The target was an SRPBCC family protein from Pseudomonadota.

Target sequence: MSQQRIDVVQEFRKPVEEVFAYLADHNNLTKVFGIPVKRVRDGQGDVNGVGSVRSMGFAPLAVEETVVGVVQNQSIDYEITRGGGPLKNHHGRLTFTKTASGSRVQWSITFESPLPVVGTVVRQVLKQGLSMGLRKIA

Starting nanobody, numbered sequentially along the chain: QVKLEESGGGLVQAGGSLRLSCAASGRTFSLYDVGWFRQTPGKERELVAAILGGDSSTHYADSVKGRFTISRDNAKSTVYLQMNSLKPEDTAVYYCAAQLWDIIFLYWGPGTQVTVSS

Predicted structure:
Amino acid sequence: MSQQRIDVVQEFRKPVEEVFAYLADHNNLTKVFGIPVKRVRDGQGDVNGVGSVRSMGFAPLAVEETVVGVVQNQSIDYEITRGGGPLKNHHGRLTFTKTASGSRVQWSITFESPLPVVGTVVRQVLKQGLSMGLRKIA
Amino acid sequence: QVKLEESGGGLVQAGGSLRLSCAASGRTFSLYDVGWFRQTPGKERELVAAILGGDSSTHYADSVKGRFTISRDNAKSTVYLQMNSLKPEDTAVYYCAAQLWDIIFLYWGPGTQVTVSS
Repeated sequence: MSQQRIDVVQEFRKPVEEVFAYLADHNNLTKVFGIPVKRVRDGQGDVNGVGSVRSMGFAPLAVEETVVGVVQNQSIDYEITRGGGPLKNHHGRLTFTKTASGSRVQWSITFESPLPVVGTVVRQVLKQGLSMGLRKIA
Repeated sequence: QVKLEESGGGLVQAGGSLRLSCAASGRTFSLYDVGWFRQTPGKERELVAAILGGDSSTHYADSVKGRFTISRDNAKSTVYLQMNSLKPEDTAVYYCAAQLWDIIFLYWGPGTQVTVSS
């Protein structure tokens, strides 16, 4: 198994609370990824919080991701819980930081691939897509 | 990055057949899930058929089951849609699209027109 890591950083001229609220809402991720994204299970106490699930893409190609951790205005952690093909141990983390001119988001993704070349292609495609998606909403 | 191009569209009489091709450029096309979609004016794109990367599992919309067959030739980096027993209702622009499984970023071709006359 080959380990892969992606880190994408995007600066925003918006308060950290605004950027966090936007990206924490599963349904807003459609504008980041350019595909259908919808919440299919509510979280405990907060519909977008821990335990909430989003479906991403077109059935039957859709992937489900579950929020596994939230620290308000600081971080969101999630994992693929349906789909993802041959990749294993996928974990995503958004980290939110206040800056002098607004805020910064770091989007980190780790996963394992059975073949190094497969992992490299996936990493490059995902990094490009996340960078482009975050710029669109900045 | 994957670039896709559809071909094989055209005018055909009802009951006829066409074979659409989705040719890809780029590395590792066999890893991608590929879907054929269609769109008529004023309507959203609908998934017609999909073939998954890895195990090549196939999926079909109910409206085309038994008439359409999706297949792939990874050596040629091409996915095919064989369309038999065509109906006027199948008239649309047909698009192919590709994605990697845990990354929901579809790459689209420019589309090919299929017109089925009655």

All structures and binding outcomes described here were computed predictions, and none came from an assay.

In the first step, introducing Ile104Lys into the binder's CDR3 was predicted to leave binding essentially intact. Isoleucine had only grazed target Phe33 and Ile35, whereas lysine packed against target Phe33 and Met56 and formed a salt bridge with Glu65. Binder Asp102 also gained a hydrogen bond to target His90, but binder Ile103 lost target Leu126. Gains and losses may have cancelled, and the starting design remained the baseline.

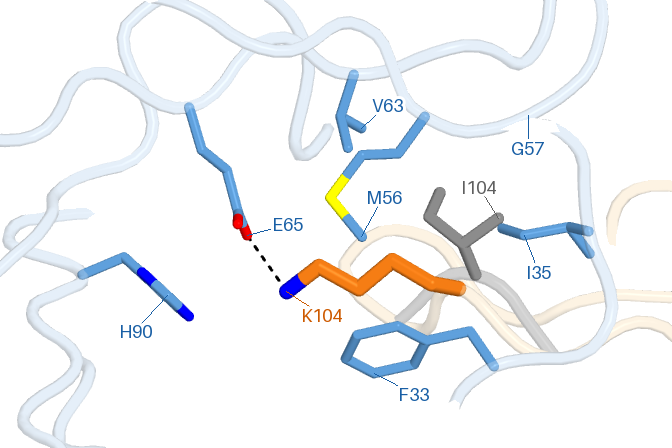
Ile104Lys beside target Phe33, Met56 and Glu65, with the old side chain gray, the new one orange and target residues blue. Throughout, dashed lines are the polar contacts of just the one model drawn; some don't hold up in repeat predictions, and the text doesn't count them.

The Leu52Arg/Asp102Gly form was predicted to grip the target more tightly, and it became the baseline. In CDR2, arginine preserved leucine's packing on target Leu61 and added a hydrogen bond to the backbone of Pro60. In CDR3, glycine gave up aspartate's contact with target Ile80 and merely brushed Val63. The new bond and the removal of a charge from largely nonpolar surroundings were both plausible contributors.

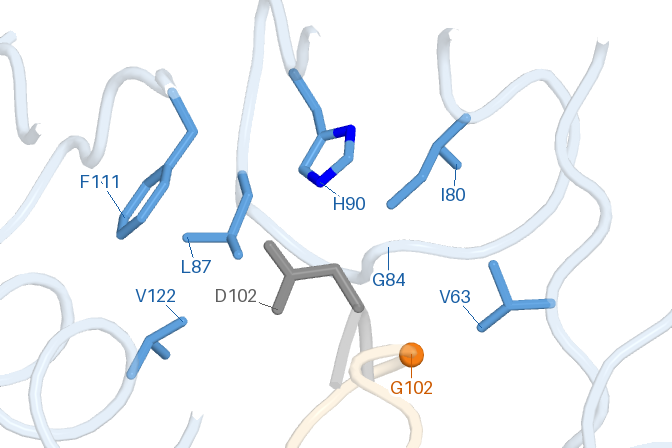
Asp102Gly near target Val63, Ile80 and His90.

For Arg52Ile/His59Ile, both in CDR2, predicted affinity was compromised. Ile59 still rested on target Pro60, but Ile52 had no side-chain donor for the backbone hydrogen bond and scarcely reached target Leu61. Binder Asp33 lost Leu61 too, suggesting a looser hold on this target loop. The pair was dropped.

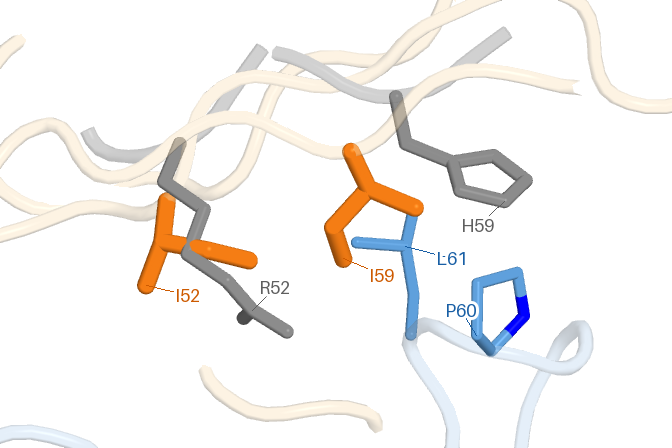
Arg52Ile/His59Ile beside target Pro60 and Leu61.

Against the baseline, Tyr32Asn in CDR1 bound worse in the model and was discarded. Tyrosine had made only glancing contact with Val121 and Val125 on a target helix. The asparagine variant could not be placed reliably, so any role for the ring in supporting the binder's loops remained conjecture.

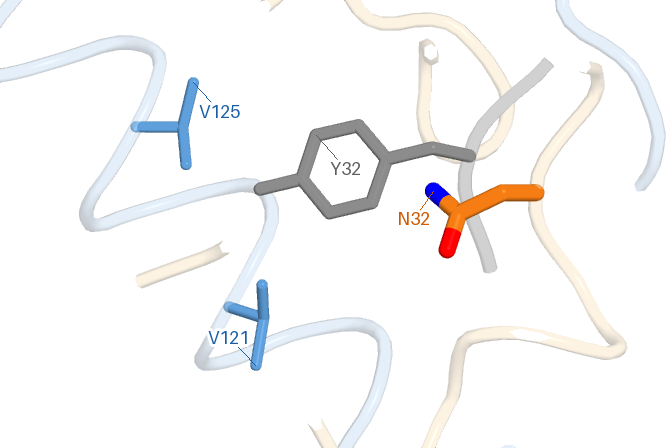
Tyr32Asn near target Val121 and Val125.

The Val34Met variant, also altered in CDR1, came out as a weaker predicted binder and was set aside. Neither residue touched the target consistently, yet binder Leu100 lost its packing on target Val121. The effect was probably indirect, transmitted through the nanobody's own structure.

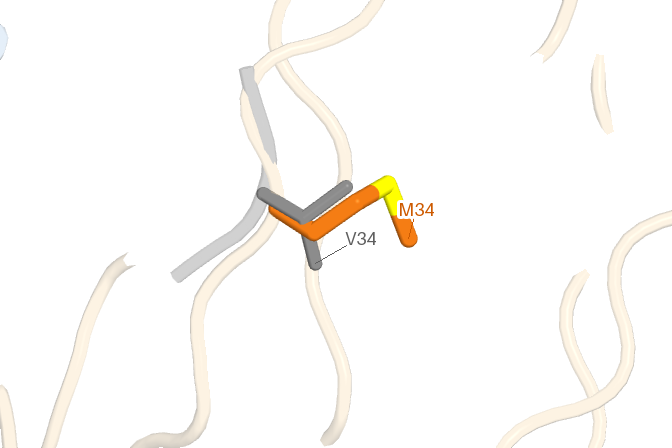
Val34Met, with no target residue close enough to be drawn.

The computed effect of Leu31Tyr/Gly102Asp on binding was negative, and the baseline stood. In CDR1, tyrosine kept target Val118 but exchanged Val121 for Leu115. Asp102 packed on target Ile80 and hydrogen-bonded to His90, while binder Trp101 gained target Gly84 and Leu87. However, the aspartate also lay close to target Glu65, and repulsion between like charges may have outweighed these additions.

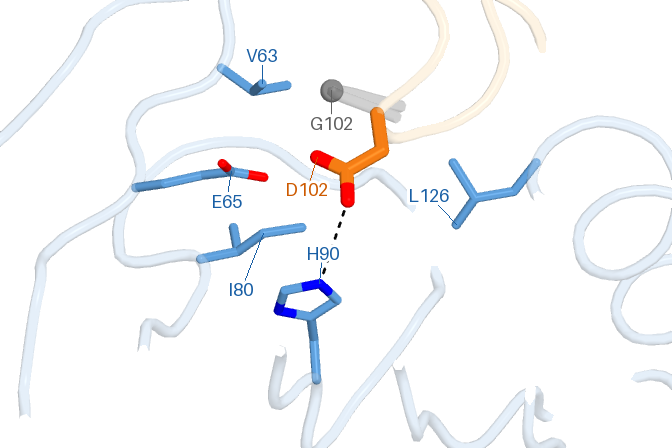
Gly102Asp near target Glu65, Ile80 and His90, with the old binder laid onto the new pose.

Introducing Leu100Trp into CDR3 was expected to lower binding, so leucine stayed. It had fitted against Val121, Val122 and Val125 of the target helix. No dependable pose emerged for tryptophan, whose broad, rigid ring was perhaps too bulky for that surface.

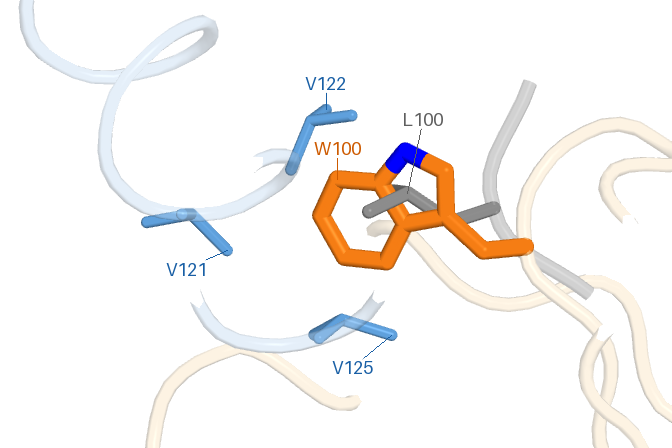
Leu100Trp beside target Val121, Val122 and Val125.

The Leu100Pro form gripped the target less tightly in the model and was not kept. Of the three target valines, proline reached only Val125, and neighbouring binder Gln99 stopped packing on target Leu61. With both a larger and a more compact residue faring worse, the site seemed to favor leucine's particular size and shape.

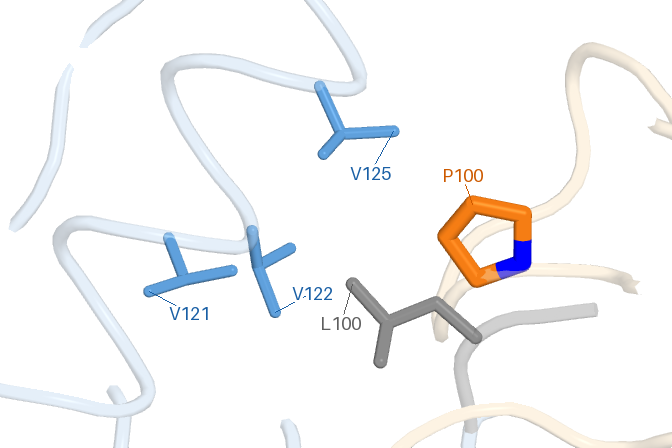
Leu100Pro beside target Val121, Val122 and Val125.

With Val34Ala in CDR1 and Ala50Gln/His59Tyr in CDR2, predicted affinity declined, and none of the three was retained. Position 34 still made no steady contact, while Gln50 and Tyr59 kept their predecessors' packing on target Leu61 and Pro60, respectively. However, binder Arg52 and Gln99 both lost their hydrogen bonds to that loop's backbone, and Gln99 lost its packing on Leu61. The larger CDR2 side chains may have displaced the loop, though no single replacement could be blamed.

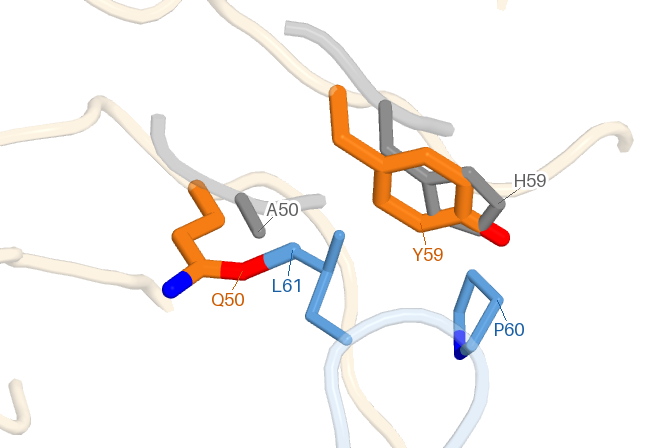
Ala50Gln/His59Tyr beside target Pro60 and Leu61.

Compared with the baseline, Leu106Trp in CDR3 was predicted to bind better, and it was carried forward. Tryptophan kept leucine's contacts with target Ile35 and Phe58 and extended to Leu61, although binder Gln99 no longer packed there. The indole ring apparently filled this hydrophobic patch more completely.

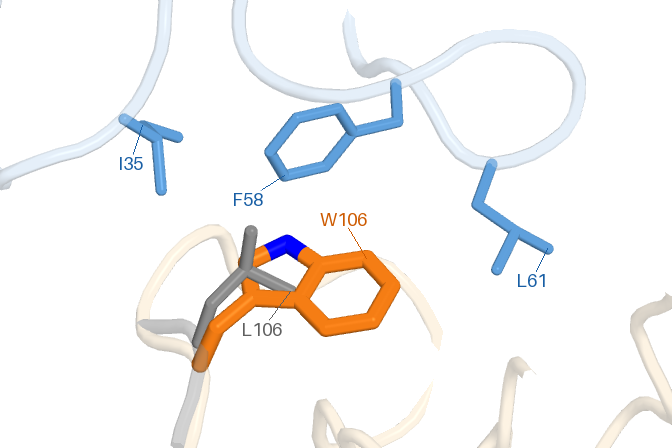
Leu106Trp against target Ile35, Phe58 and Leu61.

The CDR3 variant Gly102Ser/Ile104Leu/Phe105His turned out weaker in the prediction and was dropped. Ser102 only grazed target Leu126. Leu104 kept target Phe33 but traded Ile35, Met56 and Val63 for Leu126 and Leu130. Phe105 had nestled among target Phe33, Leu126, Gly129 and Leu130, whereas the more polar histidine just skimmed Val125. Losing that aromatic anchor was a likely cost, though it was not tested separately.

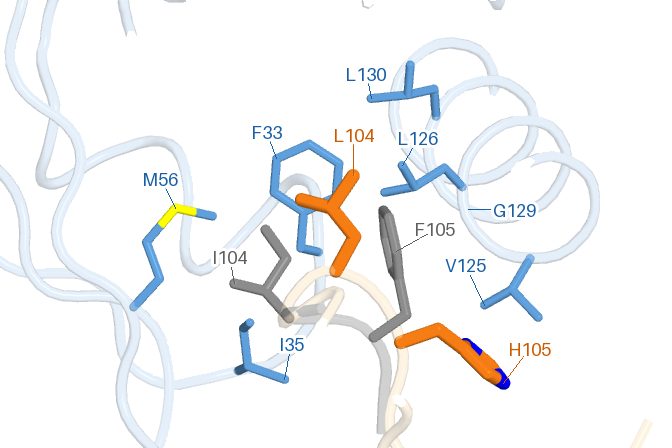
Ile104Leu/Phe105His near target Phe33, Met56, Leu126 and Leu130.

The modelled effect of His59Leu/Leu100Ser/Gly102Glu on binding was strongly negative, and the baseline was unchanged. No reliable pose was found, leaving the new contacts unknown. Serine presumably could not replace leucine against the target's three valines, and glutamate put a charge where glycine had lain lightly against target Val63, Gly84 and Gly85. The cost of removing histidine from target Pro60 was unclear.

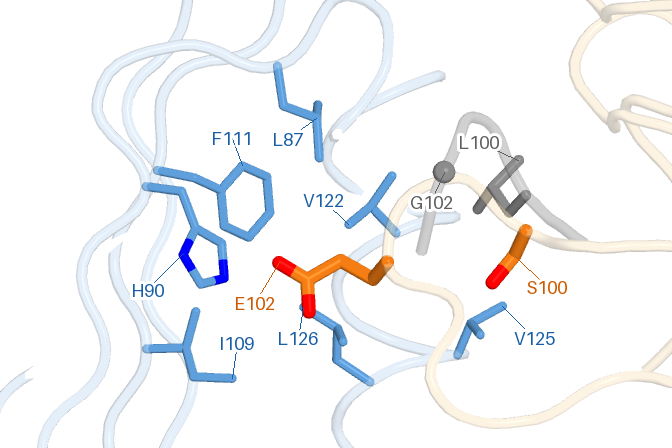
Leu100Ser/Gly102Glu near target Leu87, His90, Val122 and Leu126, with the variant laid onto the earlier design's pose.

Introducing Gly102Lys/Phe105Tyr/Tyr107Phe into CDR3 was predicted to lower binding sharply, and the set was discarded. Phe107 settled more firmly on target Val125, but Lys102 hardly touched target Gly84, and Tyr105 retained only Gly129 of phenylalanine's partners. Binder Ile103 and Ile104 lost target Leu126 and Val63, respectively. An added hydroxyl and a long charged side chain may both have disturbed the loop's nonpolar fit.

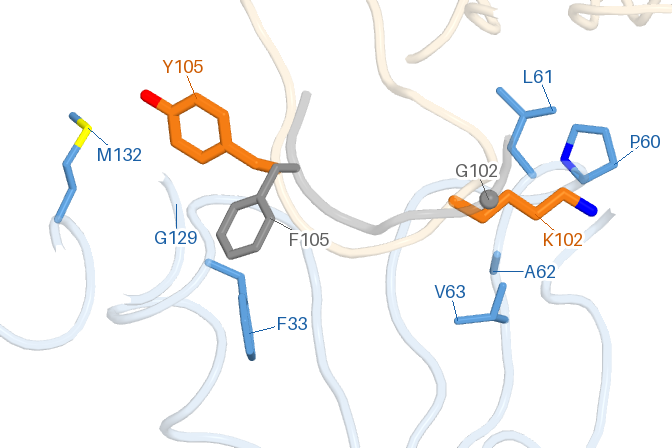
Gly102Lys/Phe105Tyr near target Phe33, Val63 and Gly129.

The Leu31Tyr form gripped the target about as tightly as the baseline in the model, and it was not adopted. Leucine by then only brushed target Val118, while tyrosine packed on both Leu115 and Val118. Binder Leu100 exchanged target Val125 for Val118, and binder Trp101 gained target Leu87 and Pro114. This neutral result pointed to Gly102Asp as the liability in the earlier pairing, although the baseline had since changed.

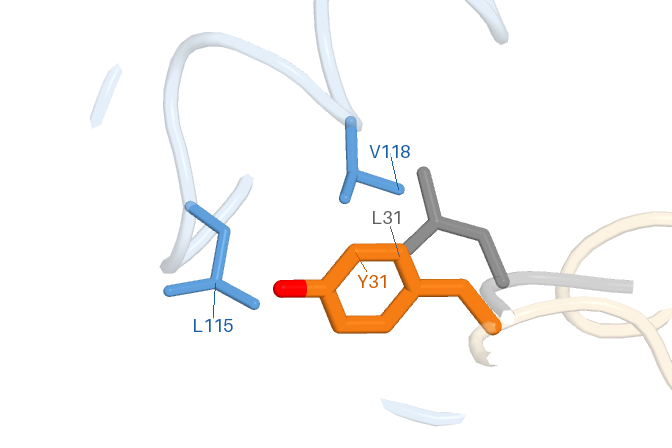
Leu31Tyr beside target Leu115 and Val118.

For Asp33Arg/Leu100Ile/Trp106Ile, predicted affinity was severely compromised, and the baseline held. In CDR1, Arg33 kept packing on target Leu61 and hydrogen-bonded to its backbone, but binder Arg52 and Gln99 lost their bonds to the same loop. Ile100 reached only Val125 among the target valines, and Ile106 no longer reached Leu61. One new hydrogen bond apparently could not offset these losses.

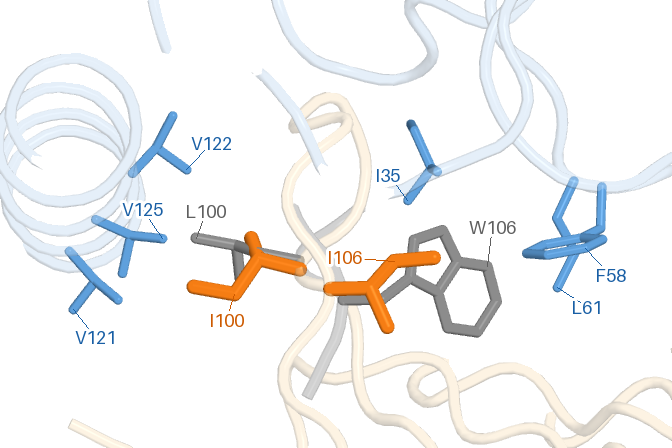
Leu100Ile/Trp106Ile near target Phe58, Leu61, Val122 and Val125.

Relative to the baseline, Asp33Ser/Ile103Val/Ile104Pro bound far better in the prediction and took its place. Ser33 still packed on target Leu61, and Val103 on target Val122 and Leu126. Pro104 kept target Phe33 and Met56 but gave up Ile35 and Val63. Binder Tyr32 gained packing on target Val121, and binder Trp101 left target Val118 while gaining Gly84 and Gly85. Binder Gln99 lost its hydrogen bond. These contacts did not readily explain so large a gain. Proline may have stiffened CDR3 in a favorable shape, and serine may have relieved the cost of a charge beside leucine, but neither was isolated.

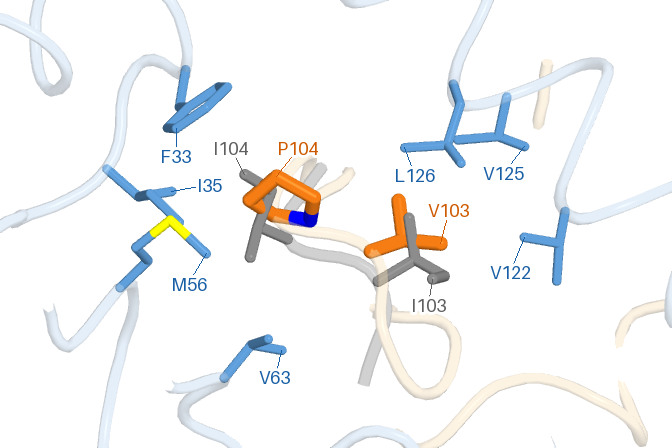
Ile103Val/Ile104Pro beside target Phe33, Met56, Val122 and Leu126.

The Ala50Phe/Trp101Ile/Gly102Asp variant emerged as a much weaker predicted binder and was rejected. Phe50 kept alanine's contact with target Leu61. Trp101 had lain along the target loop from Gly83 to Pro86, but isoleucine only grazed Gly85. Asp102 exchanged glycine's backbone hydrogen bond with target Gly83 for bonds to the Gly84 and Gly85 backbone. Binder residues 31 to 33 also lost packing. Removing a flat ring well suited to a glycine-rich surface probably contributed.

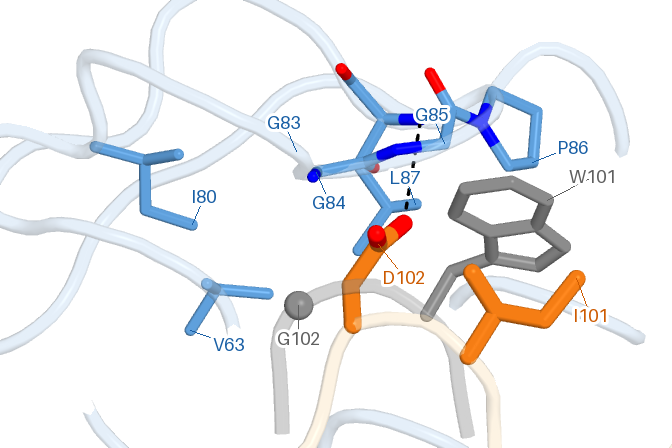
Trp101Ile/Gly102Asp beside target Gly83, Gly84, Gly85 and Pro86.

The best design overall carried Asp33Ser/Leu52Arg/Asp102Gly/Ile103Val/Ile104Pro/Leu106Trp. It was predicted to bind far better than the starting nanobody, with a confidently modelled interface.

Final sequence: QVKLEESGGGLVQAGGSLRLSCAASGRTFSLYSVGWFRQTPGKERELVAAIRGGDSSTHYADSVKGRFTISRDNAKSTVYLQMNSLKPEDTAVYYCAAQLWGVPFWYWGPGTQVTVSS

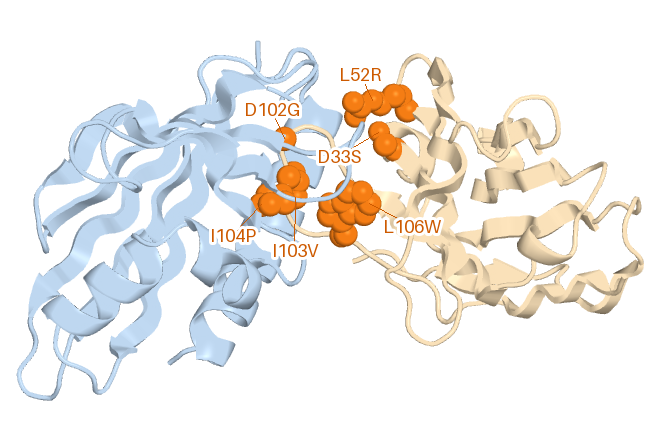
The final complex, with the target pale blue, the binder pale orange and the side chains that differ from the start as orange spheres.

Taken together, the predictions favored a largely hydrophobic, closely fitted CDR3. Leu100 matched the target's helical valines, Trp101 covered its glycine-rich loop, Phe105 lay between target Phe33 and the helix, and Trp106 spanned target Ile35, Phe58 and Leu61. Among these, the preferred design had compact residues: Gly102, Val103 and Pro104. Around target Pro60 and Leu61, it combined a hydrogen-bond donor, Arg52, with small Ser33 and Ala50, while binder Tyr32 and Val34 were best left alone.

The predictions argued against replacing binder Leu100 and, less directly because the changes came in combination, against a side chain at 102, a polar ring at 105 or added bulk at 50. An extra salt bridge or hydrogen bond did not by itself ensure a predicted gain, and the favored designs were those that preserved the central nonpolar packing.